Client: The target is a DUF523 domain-containing protein. Its site is made mostly of loops, with charged side chains beside aromatic ones.

Target sequence: MNILVSACLLGLNCRYSGDGKYIKELEELKGKVHLIPVCPEQLGGLPTPRNPVELKLGKAFDKEGRDCTEQFCKGAEEVCKLAEYFECTAAILKANSPSCGYGQIYDGSFQGKLIQGNGMTAEILAKRGVKIFSEKNLEELKVCIDEES

Starting minibinder: GEHFRELDHEFWNEFVEFLKEKLGIKDDDKYYALKRELNDFAGIIGDDDEYANEFFEKLEEAFGDKYEDAVEEFFKRKGYYDEFKEAFEKYKSQ

The two are predicted to dock like this:
Amino acid sequence: MNILVSACLLGLNCRYSGDGKYIKELEELKGKVHLIPVCPEQLGGLPTPRNPVELKLGKAFDKEGRDCTEQFCKGAEEVCKLAEYFECTAAILKANSPSCGYGQIYDGSFQGKLIQGNGMTAEILAKRGVKIFSEKNLEELKVCIDEES
Amino acid sequence: GEHFRELDHEFWNEFVEFLKEKLGIKDDDKYYALKRELNDFAGIIGDDDEYANEFFEKLEEAFGDKYEDAVEEFFKRKGYYDEFKEAFEKYKSQ
Repeated sequence: MNILVSACLLGLNCRYSGDGKYIKELEELKGKVHLIPVCPEQLGGLPTPRNPVELKLGKAFDKEGRDCTEQFCKGAEEVCKLAEYFECTAAILKANSPSCGYGQIYDGSFQGKLIQGNGMTAEILAKRGVKIFSEKNLEELKVCIDEES
Repeated sequence: GEHFRELDHEFWNEFVEFLKEKLGIKDDDKYYALKRELNDFAGIIGDDDEYANEFFEKLEEAFGDKYEDAVEEFFKRKGYYDEFKEAFEKYKSQ
């Protein structure tokens, strides 16, 4: 079973701030599934570190007002290529991310306010039938994996 | 410990607004980063000393090194004083 994972959750230093967010609970999946690490923003050509980005009206802007929509779209497309190649049916995507968030994202005001919505990569993956989990609900994924083994 | 896992983003938004009023913001970029980090910690902040250490480090970056009394006051008002003291004493002892 191949599962996409936001690379920062494995400790890769690819977040906008240049650090990672290692989630130790993911170690329980080693040997049970194959984790395919992705960073849609890097795959779309954005540097690390970079200005934080929020979505507004279907576009991605950084905190200085630079339009990053093309890079976000390209990153989402590259992730979809990997999902198809590895036949991924699930993804573990970082919560609240403008690329990877599912159910909640920032509202585009750069005030730390969350609203209902999906990151650009999460949205496309979900529309293609990929089941989206995050670091905040790994227990649901673990149940699904254990039932299949 | 596990009480912090019940704290949602509205709790943390109220928290940072309280500190802003009491202390003022030392660094606007660090304040924004703290708000994002607290939203990431919502439902995860608990027994893990690593997460607690990041919390106190981010507080200092956003508000300066004289945050203790204001943070203590807020957690006391919200009924989480013991949890705060335990986490903060561990942080200081490092």

Consultant: Every structure and binding effect here is computed, not measured. The binder mainly engages through helix 3, where Tyr32 and Arg36 rest against target aromatics, and Glu37 and Asp40 pair with basic residues. Each design modifies the best so far, called the template.

Client: What do Arg36→Glu, Glu37→Asp, Asn39→Tyr and Ile44→Tyr do?

Consultant: Predicted binding is far weaker. In the template, Arg36 lies against target Tyr16 and Tyr106, and Asn39 hydrogen-bonds to the latter. Reversed charge and added bulk may spoil that fit, but the design has no reliable placement to inspect.

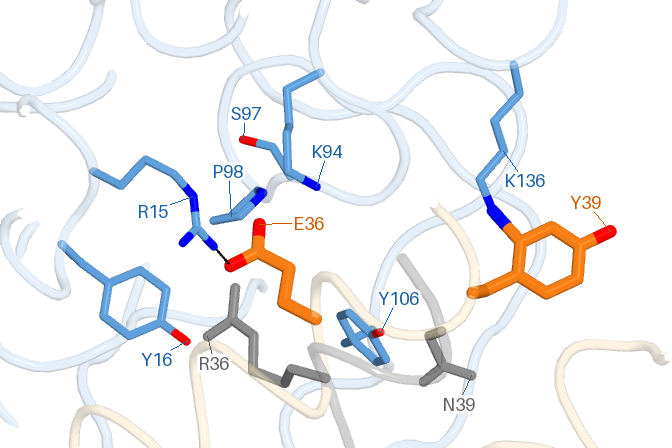
Arg36→Glu and Asn39→Tyr near target Tyr16 and Tyr106, with old side chains gray, new ones orange and target residues blue. These views use one predicted model apiece and draw its polar contacts as dashes; the discussion ignores those that don't recur across predictions.

Client: And Tyr32→Leu, Lys35→Glu, Asp40→Asn and Tyr51→Arg?

Consultant: Computed binding goes down sharply, leaving the new contacts uncertain. Neutral asparagine cannot reproduce Asp40's salt bridges to target Arg15 and Lys94, and leucine lacks Tyr32's hydroxyl for bonding to target Glu54. Either could matter.

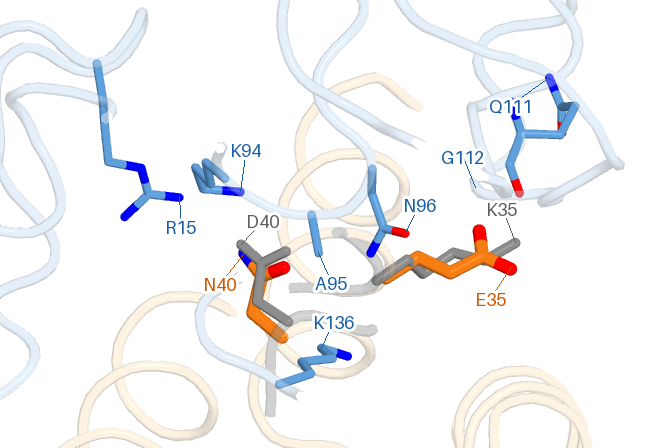
Asp40→Asn and Lys35→Glu, overlaid on the earlier pose, near target Arg15, Lys94 and Gln111.

Client: What about His9→Phe, Asp40→Gln, Asp48→Asn and Glu54→Asp?

Consultant: This design underperforms in silico. Its position is unresolved, but it neutralizes Asp40 and also Asp48, the partner of target Lys24, so poorer charge pairing is plausible.

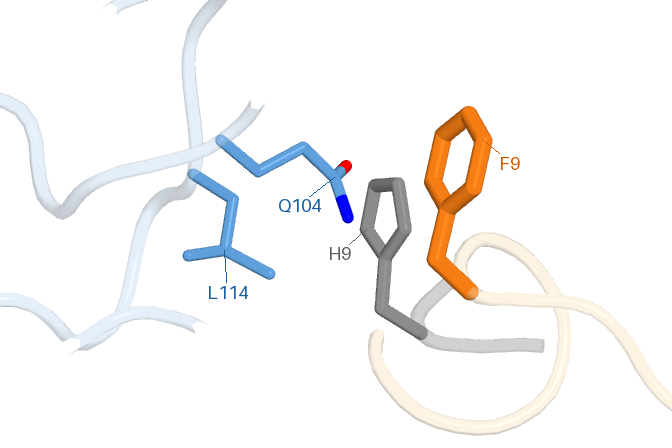
His9→Phe, overlaid on the earlier pose, near target Gln104 and Leu114.

Client: How do Asp28→Ile, Tyr32→Phe, Arg36→Glu and Ile44→Asp fare?

Consultant: They are predicted to impair binding greatly. No dependable complex emerges. Phenylalanine drops Tyr32's hydrogen-bonding hydroxyl, glutamate offers the target tyrosines less surface, and aspartate replaces a hydrophobic side chain lying against target Lys136.

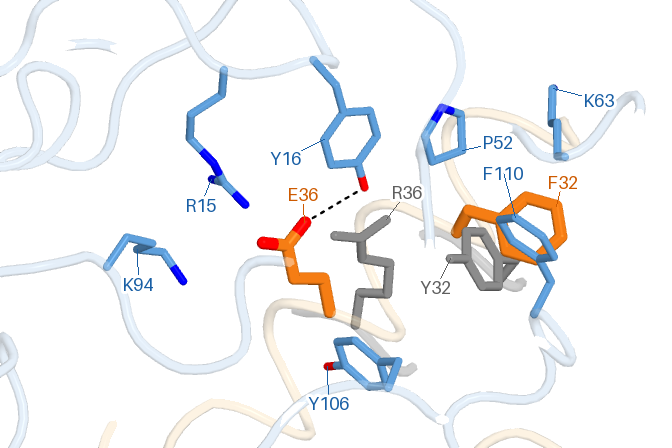
Tyr32→Phe and Arg36→Glu near target Tyr16, Pro52, Tyr106 and Phe110.

Client: And Lys35→Arg, Arg36→Lys, Asn39→Tyr and Arg77→Lys?

Consultant: The design is much less likely to bind, by the model. Its placement is uncertain, but charge is conserved, which points to shape or hydrogen bonding. Lysine lacks arginine's flat end, and tyrosine may not fit Asn39's space beside target Tyr106 and Leu114.

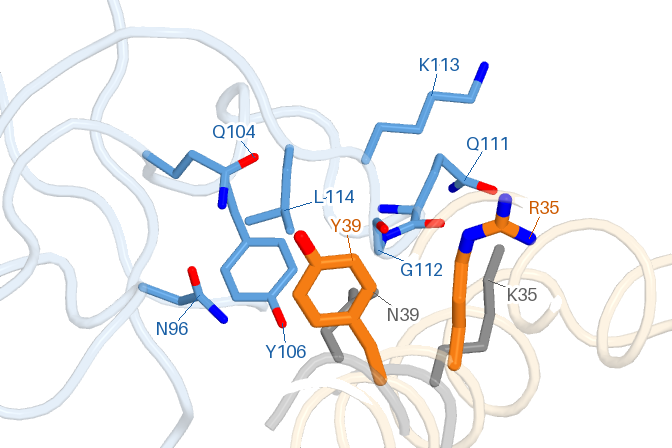
Asn39→Tyr and Lys35→Arg, overlaid on the earlier pose, near target Tyr106, Gln111 and Leu114.

Client: What comes of Leu7→Ile, Lys30→Met, Tyr31→Leu and Asp48→Thr?

Consultant: Predicted binding is stronger, and this becomes the template. The contacts don't explain it: no new residue steadily touches the target, Asp48's salt bridge to target Lys24 disappears, and Lys35 loses its hydrogen bond to the target's Gln111 backbone.

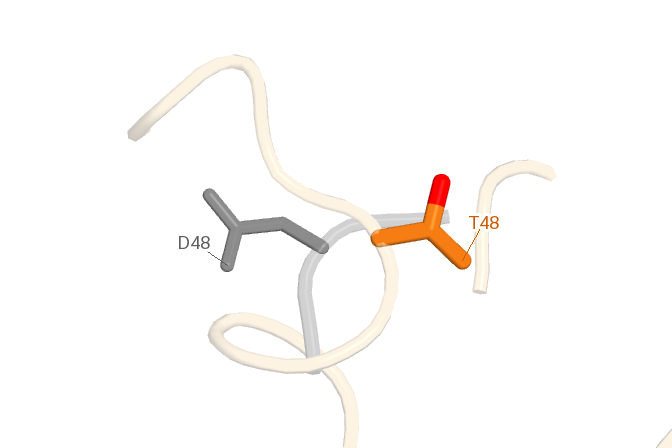
Asp48→Thr, with the old binder overlaid on the new pose.

Client: And His9→Asn with Thr48→Asp?

Consultant: Computed binding is essentially unchanged, so the template stays. Asn9 keeps histidine's contact with target Leu114 but not Lys113, while Asp48 now sits near the like-charged target Glu25. Apparently both positions allow some variation.

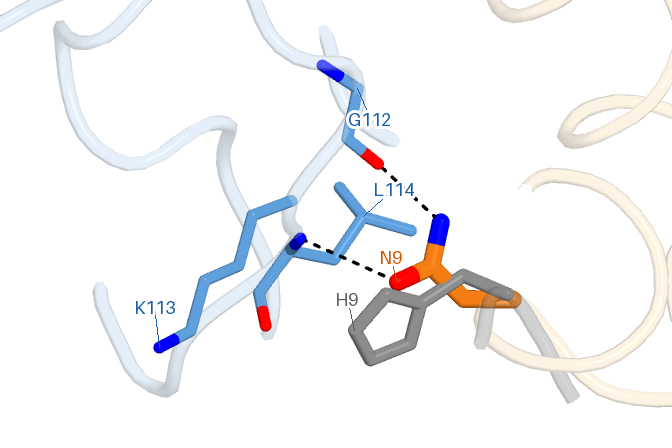
His9→Asn near target Lys113 and Leu114.

Client: What about Ala33→His and Phe41→Leu?

Consultant: The pair outperforms the template in silico and is carried forward. On helix 3, Ala33 only grazes target Tyr16, whereas the longer, polar histidine hydrogen-bonds to it. Binder Asn13 also gains a bond to the target's Gln111 backbone. Position 41 has no lasting contact either way, so histidine is the likelier contributor, though it is not isolated.

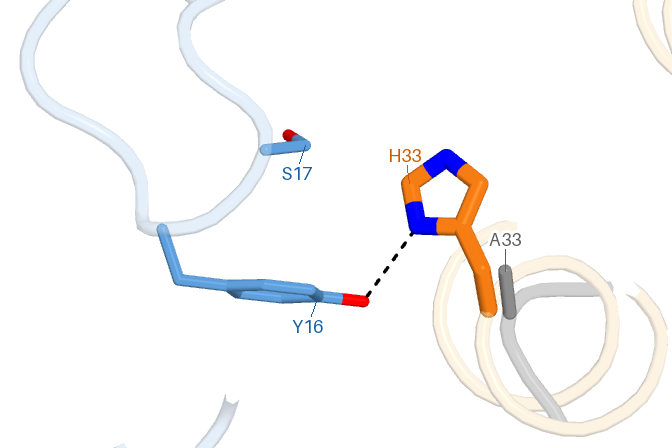
Ala33→His near target Tyr16 and Ser17.

Client: How about Asp28→Glu and Asp47→Lys?

Consultant: Predicted binding holds level, and neither is kept. Position 28 stays out of contact, while loop residue Lys47 reaches the target's Lys136 backbone. Binder Glu50 gains a salt bridge to target Lys24, but losses elsewhere, including Asn13's bond, may offset the gains.

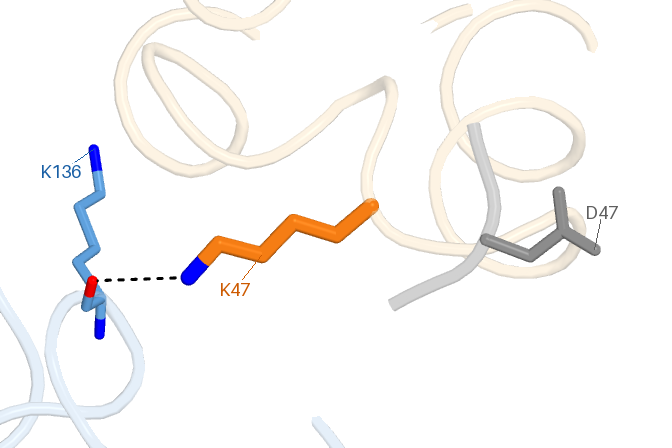
Asp47→Lys near target Lys136.

Client: And Trp12→Phe with Glu17→Asp?

Consultant: Computed binding goes up, giving a new template. Neither helix 2 position holds a target contact, so the effect is probably indirect. Asn13's bond is lost, but Lys35 regains the target's Gln111 backbone, and Asp40 and Ile44 engage target Lys136.

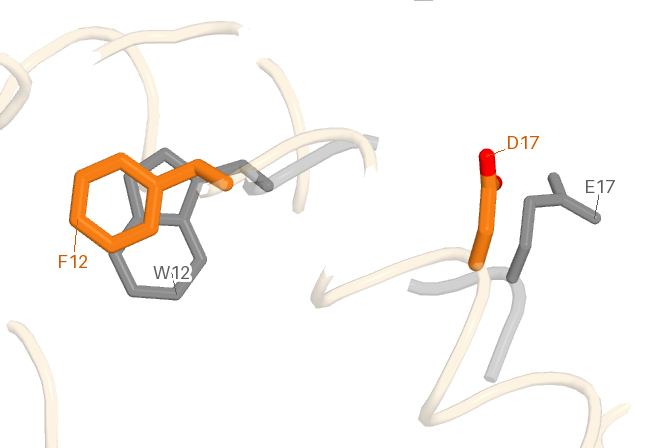
Trp12→Phe and Glu17→Asp on the binder.

Client: What do His33→Ala and Leu41→Phe do?

Consultant: They are predicted to impair binding, so His33 and Leu41 stay. The hydrogen bond to target Tyr16 vanishes. Phe41 brushes target Lys21, which loses its salt bridges to binder Glu37 and Asp40, so either reversal could be responsible.

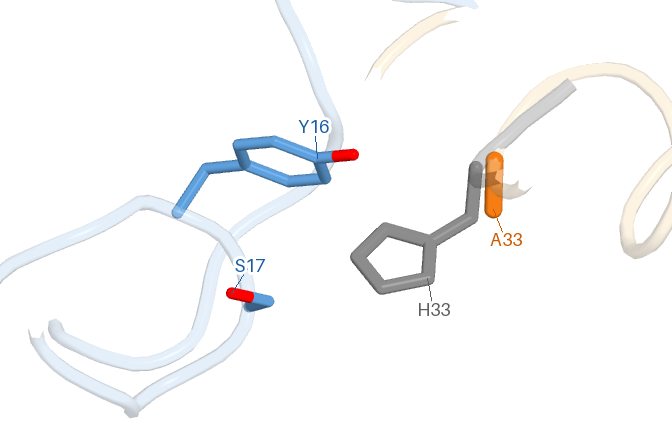
His33→Ala near target Tyr16 and Ser17.

Client: And His33→Phe, Glu37→Ser, Asn39→Lys and Glu50→Gln?

Consultant: Predicted binding is much weaker, with no trustworthy arrangement. Phenylalanine cannot make histidine's hydrogen bond, serine forfeits the salt bridges to target Arg15 and Lys21, and Lys39 would bring positive charge toward target Lys136.

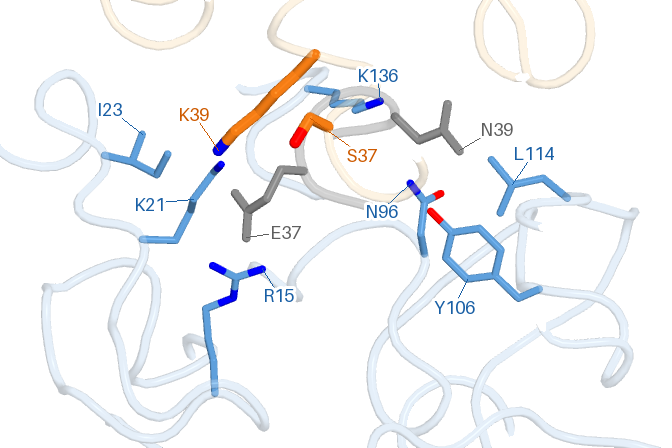
Asn39→Lys and Glu37→Ser, overlaid on the earlier pose, near target Arg15, Lys21, Tyr106 and Lys136.

Client: What about Ala42→Trp and Glu50→Phe?

Consultant: This design underperforms badly in silico. Trp42 retains alanine's backbone bond to target Lys136, while Phe50, on helix 4, gives up the salt bridge to target Lys24 and finds no substitute. Large hydrophobic rings may suit this polar region poorly.

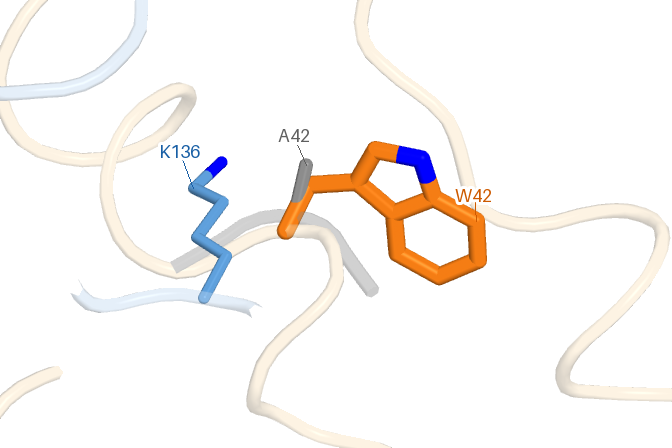
Ala42→Trp near target Lys136.

Client: How do Phe4→Leu, Asp47→Lys, Glu50→Gln and Phe63→Leu fare?

Consultant: They are predicted to improve binding, and all enter the template. Glu50 pairs with target Lys24 but lies near the acidic target Glu25. Gln50 instead hydrogen-bonds to the target backbone at Tyr22 and Lys24, while Lys47 forms a salt bridge with that glutamate. Better charge matching is plausible, though Lys47 brings no gain alongside Asp28→Glu, and the leucines could act from outside the interface.

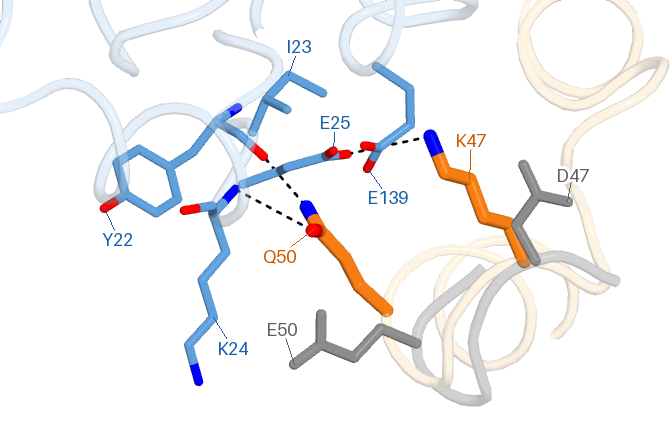
Glu50→Gln and Asp47→Lys near target Tyr22, Lys24 and Glu25.

Client: And His9→Met, Tyr32→Trp, His33→Tyr and Ala42→Ser?

Consultant: Computed binding goes down steeply. Trp32 still meets target Pro52 and Phe110 but loses target Glu54 and Lys63. Tyr33 merely skims target Tyr16, and Asn39 no longer bonds to target Tyr106. Met9 and Ser42 preserve the earlier contacts, so suspicion falls on the larger rings.

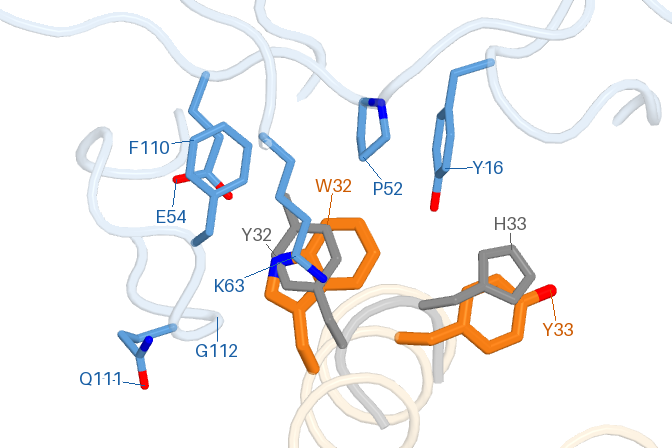
Tyr32→Trp and His33→Tyr near target Tyr16, Pro52, Glu54 and Phe110.

Client: What of Tyr32→Val with Arg36→Lys?

Consultant: By the model, this design is far less likely to bind, and its contacts are unresolved. Both replacements remove flat groups that rest on target aromatics, suggesting that hydrophobicity and charge alone are insufficient.

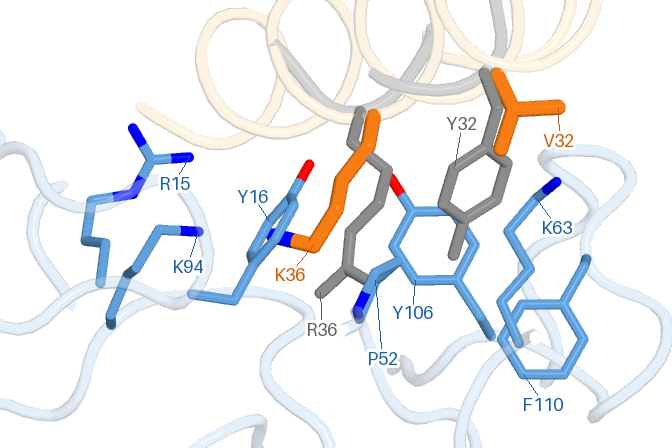
Tyr32→Val and Arg36→Lys, overlaid on the earlier pose, near target Tyr16, Tyr106 and Phe110.

Client: And Arg36→Tyr with Ala42→Asp?

Consultant: Predicted binding is far weaker. Tyr36 touches target Tyr106 and bonds to target Glu54, but lacks arginine's contact with target Tyr16. Asp42 keeps its backbone bond, yet Asn39 loses its bonds to target Tyr106 and Lys136, suggesting a disturbed fit along helix 3.

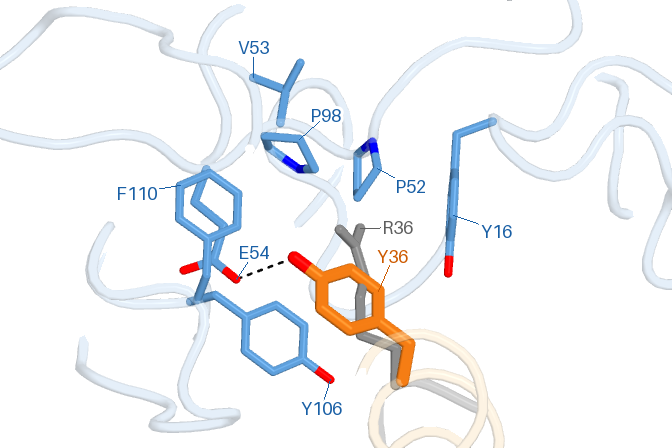
Arg36→Tyr near target Tyr16, Glu54 and Tyr106.

Client: Which design is best overall?

Consultant: The current template, whose predicted binding is far stronger than the starting binder's. It carries Phe4→Leu, Leu7→Ile, Trp12→Phe, Glu17→Asp, Lys30→Met, Tyr31→Leu, Ala33→His, Phe41→Leu, Asp47→Lys, Asp48→Thr, Glu50→Gln and Phe63→Leu.

Final sequence: GEHLREIDHEFFNEFVDFLKEKLGIKDDDMLYHLKRELNDLAGIIGKTDQYANEFFEKLEEALGDKYEDAVEEFFKRKGYYDEFKEAFEKYKSQ

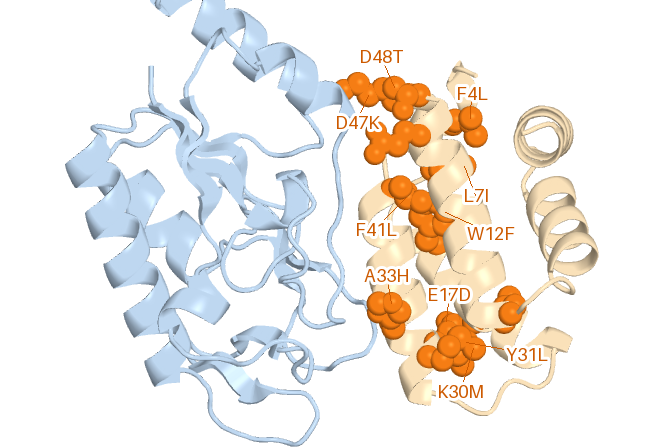
The final complex, with the target pale blue, the binder pale orange and changed side chains as orange spheres.

Client: So what does this target want from a binder?

Consultant: The predictions favor a closely fitted helix 3. Tyr32 supplies a ring for target Pro52 and Phe110 and a hydroxyl for target Glu54. Arg36 spans target Tyr16 and Tyr106, with His33 and Asn39 as compact hydrogen-bonding partners for them. Acidic Glu37 and Asp40 meet the target's basic patch of Arg15, Lys21 and Lys94.

Beyond that helix, they favor a small Ala42 and hydrophobic Ile44 beside target Lys136, and a positive Lys47 with a neutral, polar Gln50 near target Glu25. They disfavor designs that replace Tyr32 or Arg36, enlarge Asn39, neutralize Glu37 or Asp40, or put large rings at 42 and 50. Because the replacements come in groups, each preference remains an inference.